The starting design is a 68-residue minibinder that lays its third helix across a largely helical surface of its target, a DUF6869 domain-containing protein from Sphingomonas.

Target sequence: MQLSVKEHGDDWIALQCYKSSDDAPEDVFEKGFRLDELAYDEPELAFSVIKDVVSRYAESDLFTEGQTGAKQVLGMLGAGPLETLLGENGDRVIADVEVEARADRRFFWTLACVWQNGMSDELWARVQRIVGGFVP

Starting binder: SLEAFIAKRDYPAEPGESNDELAARVVDEYLASQGRTVDDISEMELLQASFKAKYLLLLARQAELRSR

Modelled complex:
């Protein structure tokens, strides 16, 4: 049975709630990493799940000083699944990523946590045109 | 790179060490390997590195669990 966008998001977030990965049950770990697998195999679904997770947090919890739950979750989303998605399937998703980052400051913030890693220099330049000036 | 640095090392958590504390320690050690400290980078760069280290540590744990 295929999981919904919401169910995938729930499973990924559940893994993020553990303070120590040693405390996370093995099935929570496996379910939590399905989003990273989708970024390889089903990039359109992965992108939808990433947008769903972003939508669960308040913009005011990202554009503020100090640590917040939103920053912890969305920072990991950027450094993990979103980066994987761009590195492995960036050509398929980059136009949609650009649109979303311009429409939603929370997605913009998440994108700023992405590293180049597997992206071509050309793809990375497109990402940097959006977020490269973010660090004040 | 931070990926290569982590891949070549074993980073077991110390007793009572959270994922966030481990990631911070890893970033400190990575920077030190380059002759740098957290004072040599911006607050945003530190934040970005910390999330990346934390994600890479989760990936290592997932690979360990799958090897069983």
């Amino acid at each position: 049975m295929q999981l919904s966008v919401k169910e995938h998001g729930d499973d990924w977030i559940a893994l993020q709630c553990y303070k120590s990965s040693d405390d996370a049950p093995e099935d929570v770990f496996e379910k939590g990493f399905r989003l990273d697998e989708l970024a390889y195999d089903e990039p359109e679904l992965a992108f939808s799940v990433i947008k769903d997770v972003v939508s669960r947090y308040a913009e005011s919890d990202l554009f503020t000083e100090g640590q917040t739950g939103a920053k912890q979750v969305l920072g990991m989303l950027g450094a993990g699944p979103l980066e994987t998605l761009l590195g492995e399937n960036g050509d398929r998703v980059i136009a949609d990523v650009e649109v979303e980052a311009r429409a939603d400051r929370r997605f913009f913030w998440t994108l700023a946590c992405v590293w180049q890693n597997g992206m071509s220099d050309e793809l990375w330049a497109r990402v940097q045109r959006i977020v490269g000036g973010f660090v004040p | 790179s931070l990926e290569a640095f982590i891949a070549k090392r074993d980073y077991p958590a110390e007793p009572g060490e959270s994922n966030d504390e481990l990631a911070a320690r890893v970033v400190d050690e990575y920077l030190a390997s380059q002759g740098r400290t957290v004072d040599d980078i911006s607050e945003m760069e530190l934040l970005q590195a910390s999330f990346k280290a934390k994600y890479l540590l989760l990936l290592a744990r997932q690979a360990e669990l799958r090897s069983r």

All the structures and binding outcomes here come from computation, and none has been measured.

Midway along that helix, the binder's Phe51, Tyr55 and Leu58 cover a patch formed by the target's Phe29, Phe33, Met76 and Trp109. Toward one end, binder Gln48 and Lys52 meet target Trp115 and Glu83. Toward the other, binder Leu65 and Arg66 lie by target Glu26 and Glu37. From the second helix, binder Asn19 holds the target's Lys19–Ser21 stretch. The starting design is the first running best.

What does N19Q/L65V do? It is predicted to weaken binding sharply. The longer Gln19 keeps its backbone hydrogen bond with target Lys19 but loses the bond to Ser21's backbone, while the shorter Val65 no longer reaches target Phe29. Either loss could matter.

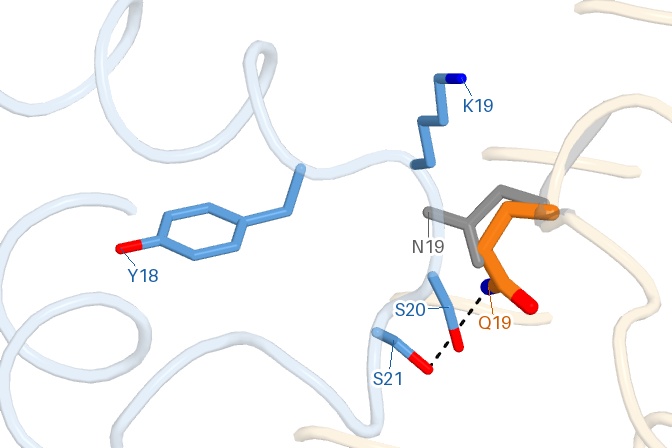
N19Q beside target Lys19, Ser20 and Ser21, with the old side chain gray, the new one orange and target residues blue. Each close-up shows one of several predicted models, with close polar atoms joined by dashes; some don't hold up in repeat predictions, and the text doesn't count them.

How does D20N/Q62R/L65E/R66L fare? This mutant is predicted to weaken binding greatly, and it cannot be placed reliably on the target. It removes Arg66, the partner of target Glu37, and puts an acid where Leu65 touched target Glu26. Charge mismatch is plausible, but there are no dependable contacts to confirm it.

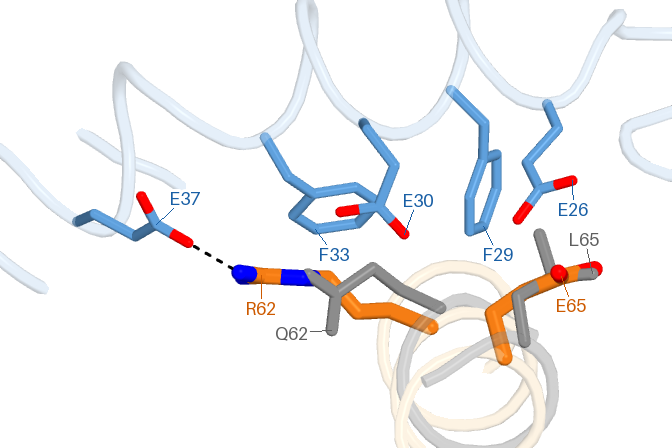
Q62R and L65E with target Glu26, Phe29, Phe33 and Glu37.

What about S42R/R61M? Weaker binding is predicted. Loop position 42 has no lasting contact either way, and Met61 keeps target Phe29 while adding Ser21. Binder Tyr55 and Leu58 slip off target Phe33 and Met76, respectively, so the cost may lie in the central packing.

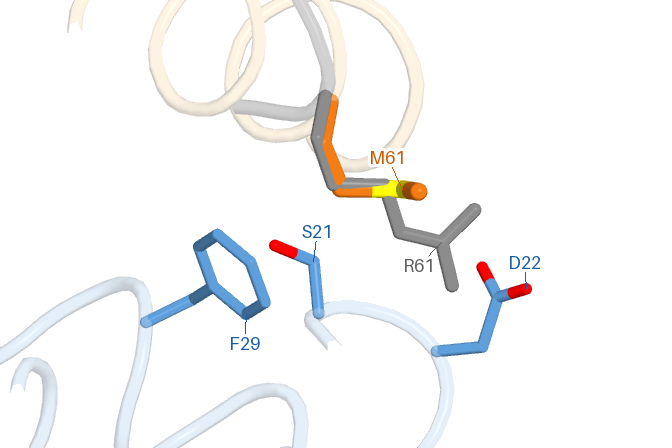
R61M near target Ser21, Asp22 and Phe29.

What happens with Q48R/K54Q? The pair is predicted to strengthen binding and becomes the running best. Arg48 keeps glutamine's hydrogen bonds to target Ala112 and Trp115, adds one to Val114's backbone, and lies against Ala112, Trp115 and Val135. Arginine's long stem and hydrogen-bonding tip seem to suit this site. Gln54 meets target Gln72 and Met76 as lysine did, though its share of the gain is unknown.

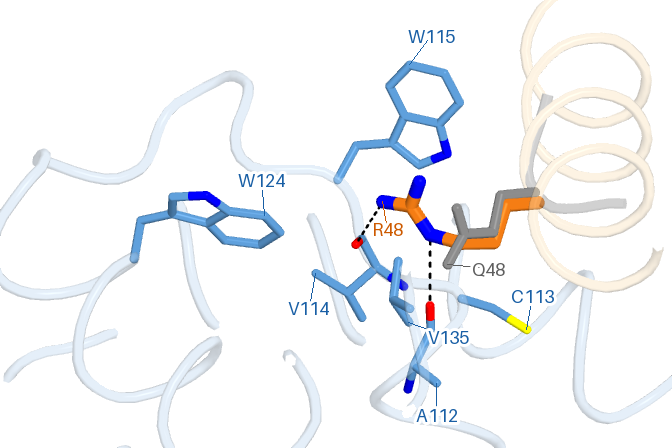
Q48R among target Ala112, Val114, Trp115 and Val135.

Where does R48N/L58Q lead from there? Predicted binding is essentially unchanged, and the running best stays. Asn48 retains only the bond to target Ala112. Gln58 gives up target Phe29 and Met76 but hydrogen-bonds to Gln16, and binder Asn19 gains bonds to target Tyr18 and Ser21. These polar contacts may offset the losses.

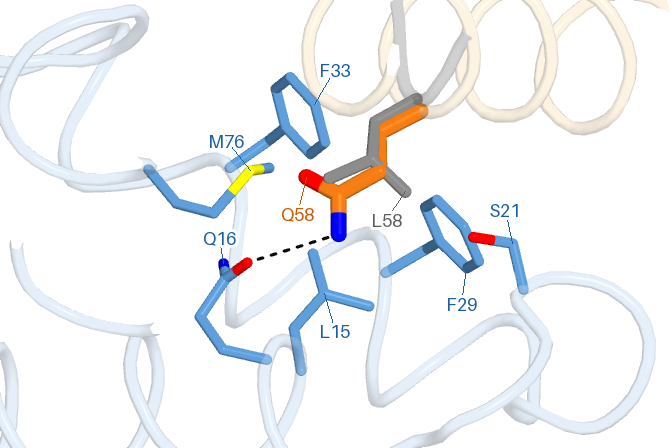
L58Q with target Gln16, Phe29, Phe33 and Met76.

And A13N/N19D/Q62R/L65R? This mutant is predicted to strengthen binding, and all four mutations carry forward. Arg62 still lies on target Phe29 and Phe33 but adds a salt bridge to Glu37. Arg65 keeps target Phe29, pairs with Glu26 and bonds to the backbones of Ser21 and Ala24. Asp19 adds a hydrogen bond to target Ser21, while loop residue Asn13 only grazes the surface. Arginines probably suit these aromatic rings bordered by acids, although no mutation is tested alone.

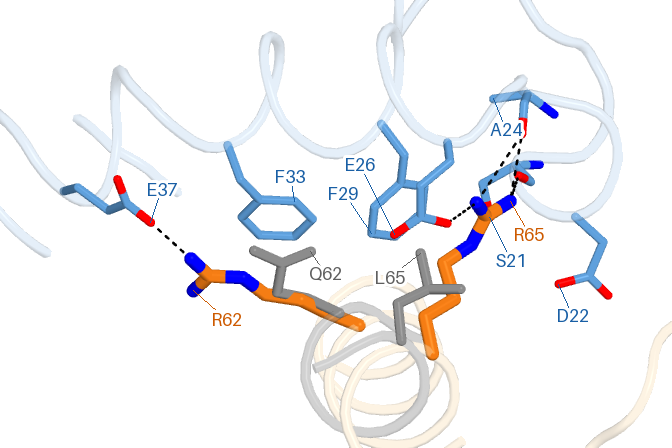
L65R and Q62R with target Ser21, Ala24, Glu26, Phe29, Phe33 and Glu37.

What follows from D19K/R48H/L58I? The model predicts much weaker binding. The binder's new Lys19 trades its bonds to target Ser21 for the backbones of Gln16 and Tyr18. His48 loses the bonds to target Val114 and Trp115, while Ile58 packs as leucine did. Binder Arg65 also parts from target Glu26, so several polar anchors may be failing together.

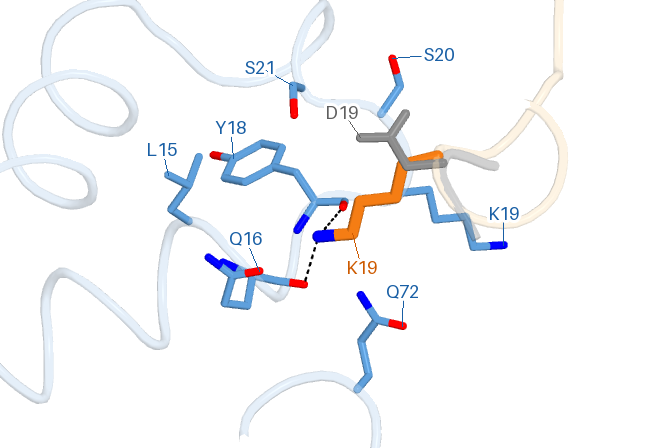
D19K near target Gln16, Tyr18, Lys19 and Ser21.

How does the target take F51W/Q54S/Y55F? These mutations are predicted to weaken binding substantially. The bulkier Trp51 gains target Cys113 but leaves Gln72 and Met76, and Ser54 stays on Met76. Lacking a hydroxyl, Phe55 rests against target Asp36 without hydrogen-bonding to it. Both the altered fit and the lost bond could contribute.

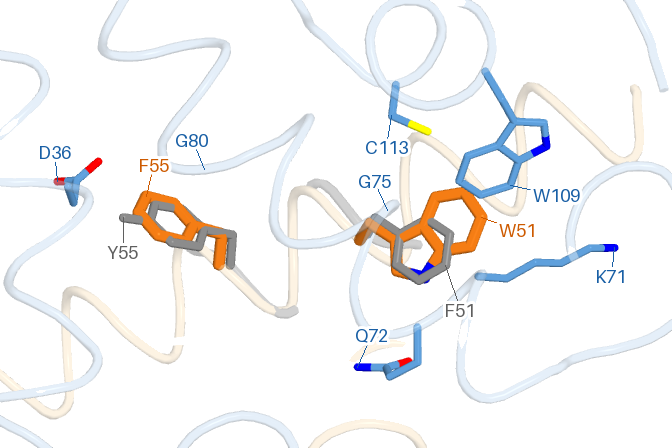
F51W and Y55F with target Asp36, Gln72, Gly75, Trp109 and Cys113.

What of N13Y/M44W/K52W/Y55L? Binding is predicted to weaken drastically, with no trustworthy binding position. Met44 had rested on target Ala112 and Phe134, Lys52 had paired with Glu83, and Tyr55 had bonded to Asp36. The replacements can make neither polar link, though the cause remains uncertain.

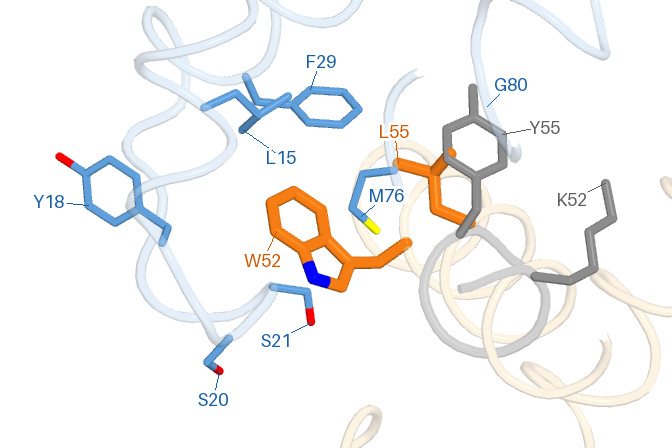
Y55L and K52W, shown with target Phe29, Met76 and Gly80.

What does M44I/R48A/L58I/R61D bring? A large weakening of binding is predicted. Ile44 and Ile58 keep their predecessors' partners and add target Pro136 and Ser21, respectively. Ala48, however, cannot hydrogen-bond to the target's Ala112 and Val114 backbones, and Asp61 faces target Asp22 with a like charge where arginine made a salt bridge. These polar changes are the likelier causes.

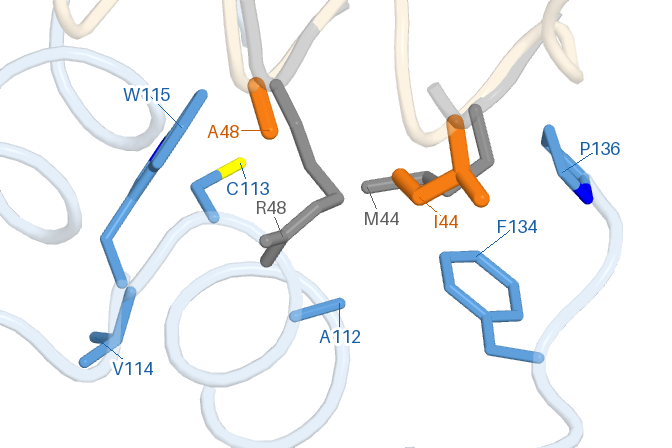
R48A and M44I with target Ala112, Val114, Trp115, Phe134 and Pro136.

How does L2F/A49I/R65Y/R66K compare? It is predicted to weaken binding severely. Phe2, in the first helix, and Ile49 both rest on target Trp115. Tyr65 keeps target Ala24 and Phe29 but loses the Ser21 bond and the Glu26 salt bridge, and Lys66 lets go of Glu37. Extra hydrophobic bulk apparently does not make up for those links.

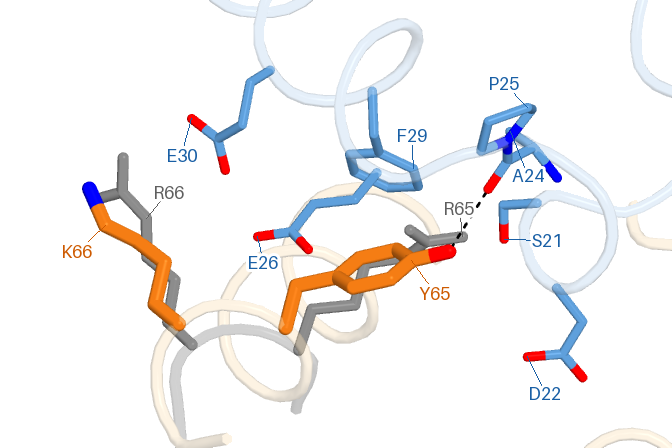
R65Y and R66K with target Ala24, Glu26, Phe29 and Glu30.

What comes of R48E/L58M/R65K? Predicted binding weakens steeply. Glu48 only skims the target's Ala112–Trp115 stretch, where an acid cannot donate hydrogen bonds to backbone carbonyls. Met58 exchanges target Phe29 for Leu15 and Ser21. Lys65 keeps only target Phe29, suggesting that positive charge alone does not reproduce arginine's network.

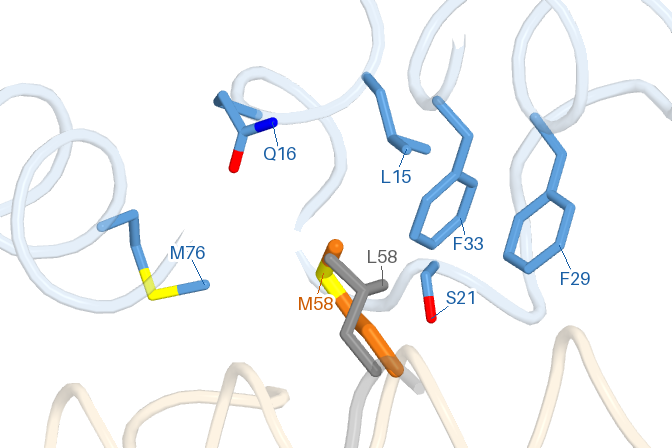
L58M with target Leu15, Ser21, Phe29 and Phe33.

And if the mutant is D19M/Y55F/R61F? It is predicted to weaken binding. Met19 keeps just the backbone bond with target Lys19, Phe55 loses the bond to Asp36, and Phe61 leaves Asp22 and Phe29 to touch Ser21. Each swap removes a polar interaction, and new packing elsewhere seems not to compensate.

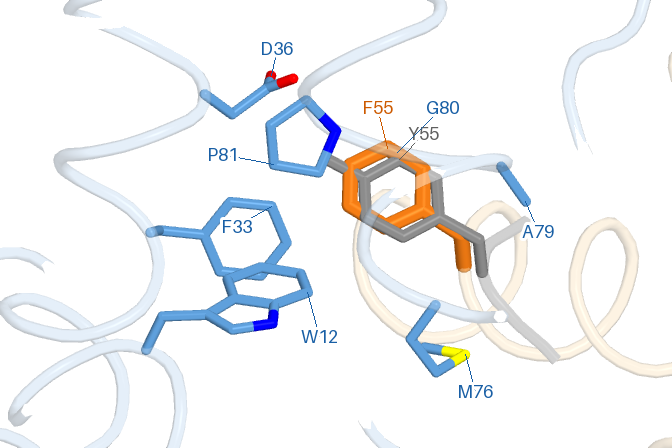
Y55F among target Trp12, Phe33, Asp36 and Met76.

What happens when R48Q/R65L restores two starting residues? This is predicted to weaken binding considerably. Gln48 loses the bond to target Val114, and Leu65 has no lasting contact at all. Since Asn48 was tolerated in an earlier mutant, position 65 may account for more of the drop.

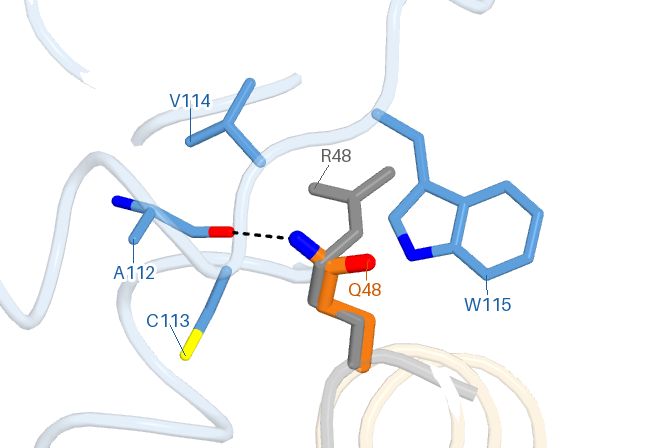
R48Q beside target Ala112, Val114 and Trp115.

How about N13L/D19S/Y55F/R65L? The prediction is weaker binding. Leu13 reaches target Asp22, but Ser19 loses one bond to Ser21 and Phe55 loses its bond to Asp36. Here Leu65 lies on target Glu26 and Phe29, without arginine's polar links. The contacts do not clearly explain why this drop is smaller than the preceding one.

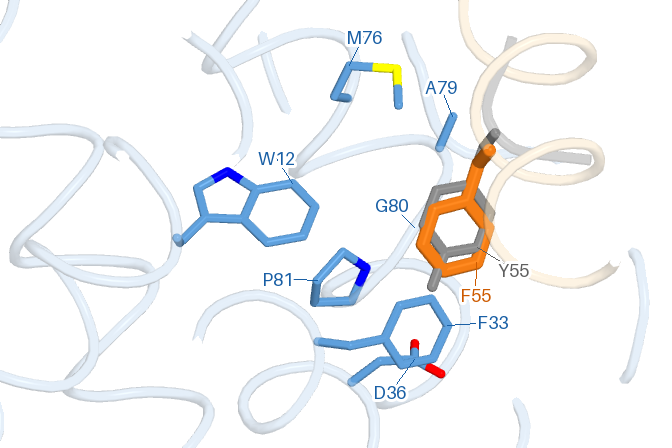
Y55F with target Phe33, Asp36, Met76 and Ala79.

What does K52R/Q54M/Y55H/R65F change? It is predicted to weaken binding. Arg52 keeps target Glu83 and Trp115 while trading a bond to Ala79 for one to Asn117, and Met54 adds packing on Gln72. The smaller His55 loses target Phe33, Met76 and Asp36, and Phe65 packs without making polar bonds. Those two look the more costly.

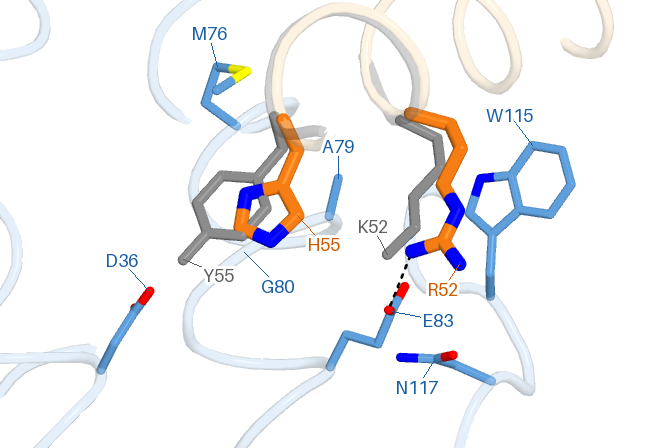
Y55H and K52R with target Asp36, Met76, Glu83, Trp115 and Asn117.

What is the effect of L2W/D19Q? Binding is predicted to weaken. Trp2 rests on target Trp115 as leucine did, whereas Gln19 loses both hydrogen bonds to Ser21. This echoes the earlier glutamine at this position and suggests that a short polar side chain fits better.

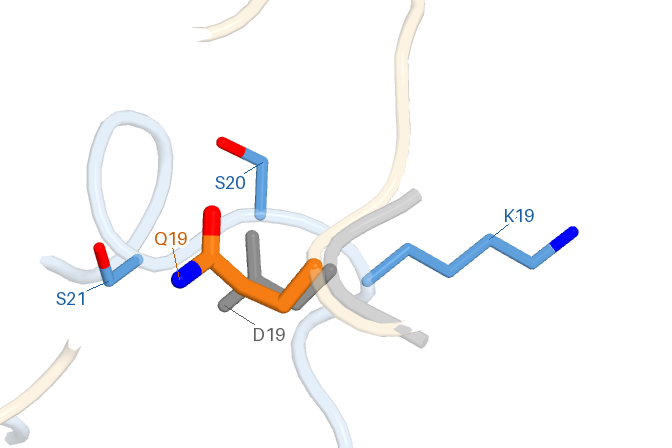
D19Q beside target Lys19, Ser20 and Ser21.

How does D20S/L47E/R61K turn out? It is predicted to strengthen binding and becomes the running best. Leu47 only brushed target Trp109, whereas Glu47 lies along Lys71 and forms a salt bridge with it. Lys61 keeps the bridge to target Asp22 and exchanges packing on Phe29 for a hydrogen bond to Ser21. Binder Ser20, like the aspartate before it, hardly meets the target. The new charge pair is a plausible source of the gain, but it is not isolated.

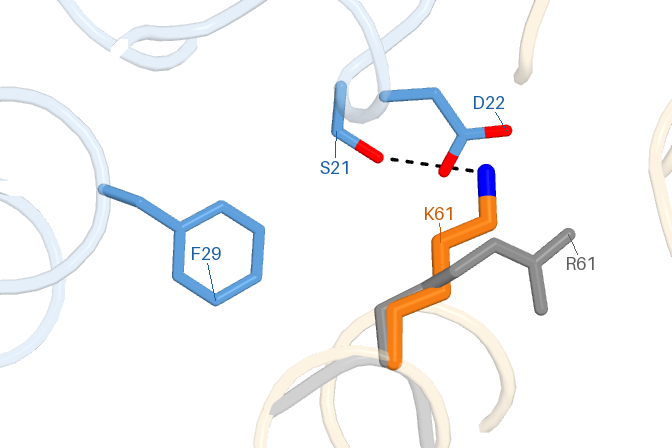
R61K near target Ser21, Asp22 and Phe29.

This last mutant is the best overall. It carries A13N/N19D/D20S/L47E/Q48R/K54Q/R61K/Q62R/L65R, has a confidently modelled interface, and is predicted to bind far more strongly than the starting design.

Final binder: SLEAFIAKRDYPNEPGESDSELAARVVDEYLASQGRTVDDISEMELERASFKAQYLLLLAKRAERRSR

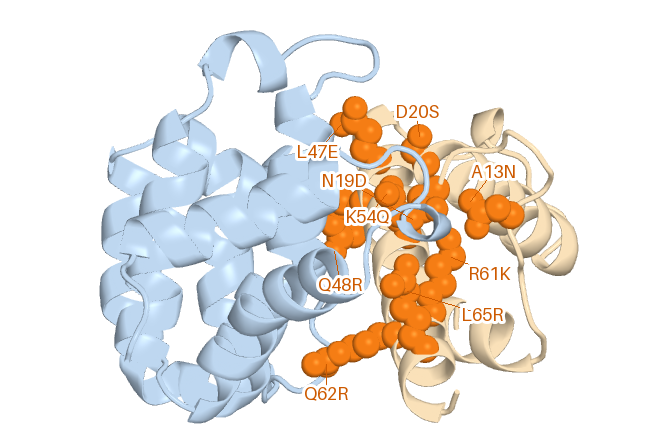
The final complex, with the target pale blue, the binder pale orange and side chains that differ from the start as orange spheres.

For this target, the predictions favor an aromatic, hydrophobic center bordered by well-matched polar side chains, with the caution that every mutation was tested alongside others. In the center, they favor binder Phe51 against target Met76 and Trp109, and Tyr55 spanning target Phe33 and Met76 while bonding to Asp36. Leu58 covers target Phe29 and Phe33, though glutamine was tolerated there once.

At one end, they favor a hydrogen-bond donor at binder position 48, preferably arginine, for the target's Ala112–Trp115 backbone, with Glu47 facing target Lys71 and Lys52 facing Glu83. At the other, they favor binder Lys61, Arg62, Arg65 and Arg66 against target Asp22, Glu26, Glu30 and Glu37, along with a short polar residue such as binder Asp19 at target Ser21.

The predictions argue against acids at binder positions 48, 61 and 65, long side chains at 19, replacing Tyr55 or Arg65, and adding hydrophobic bulk at the expense of hydrogen bonds and salt bridges.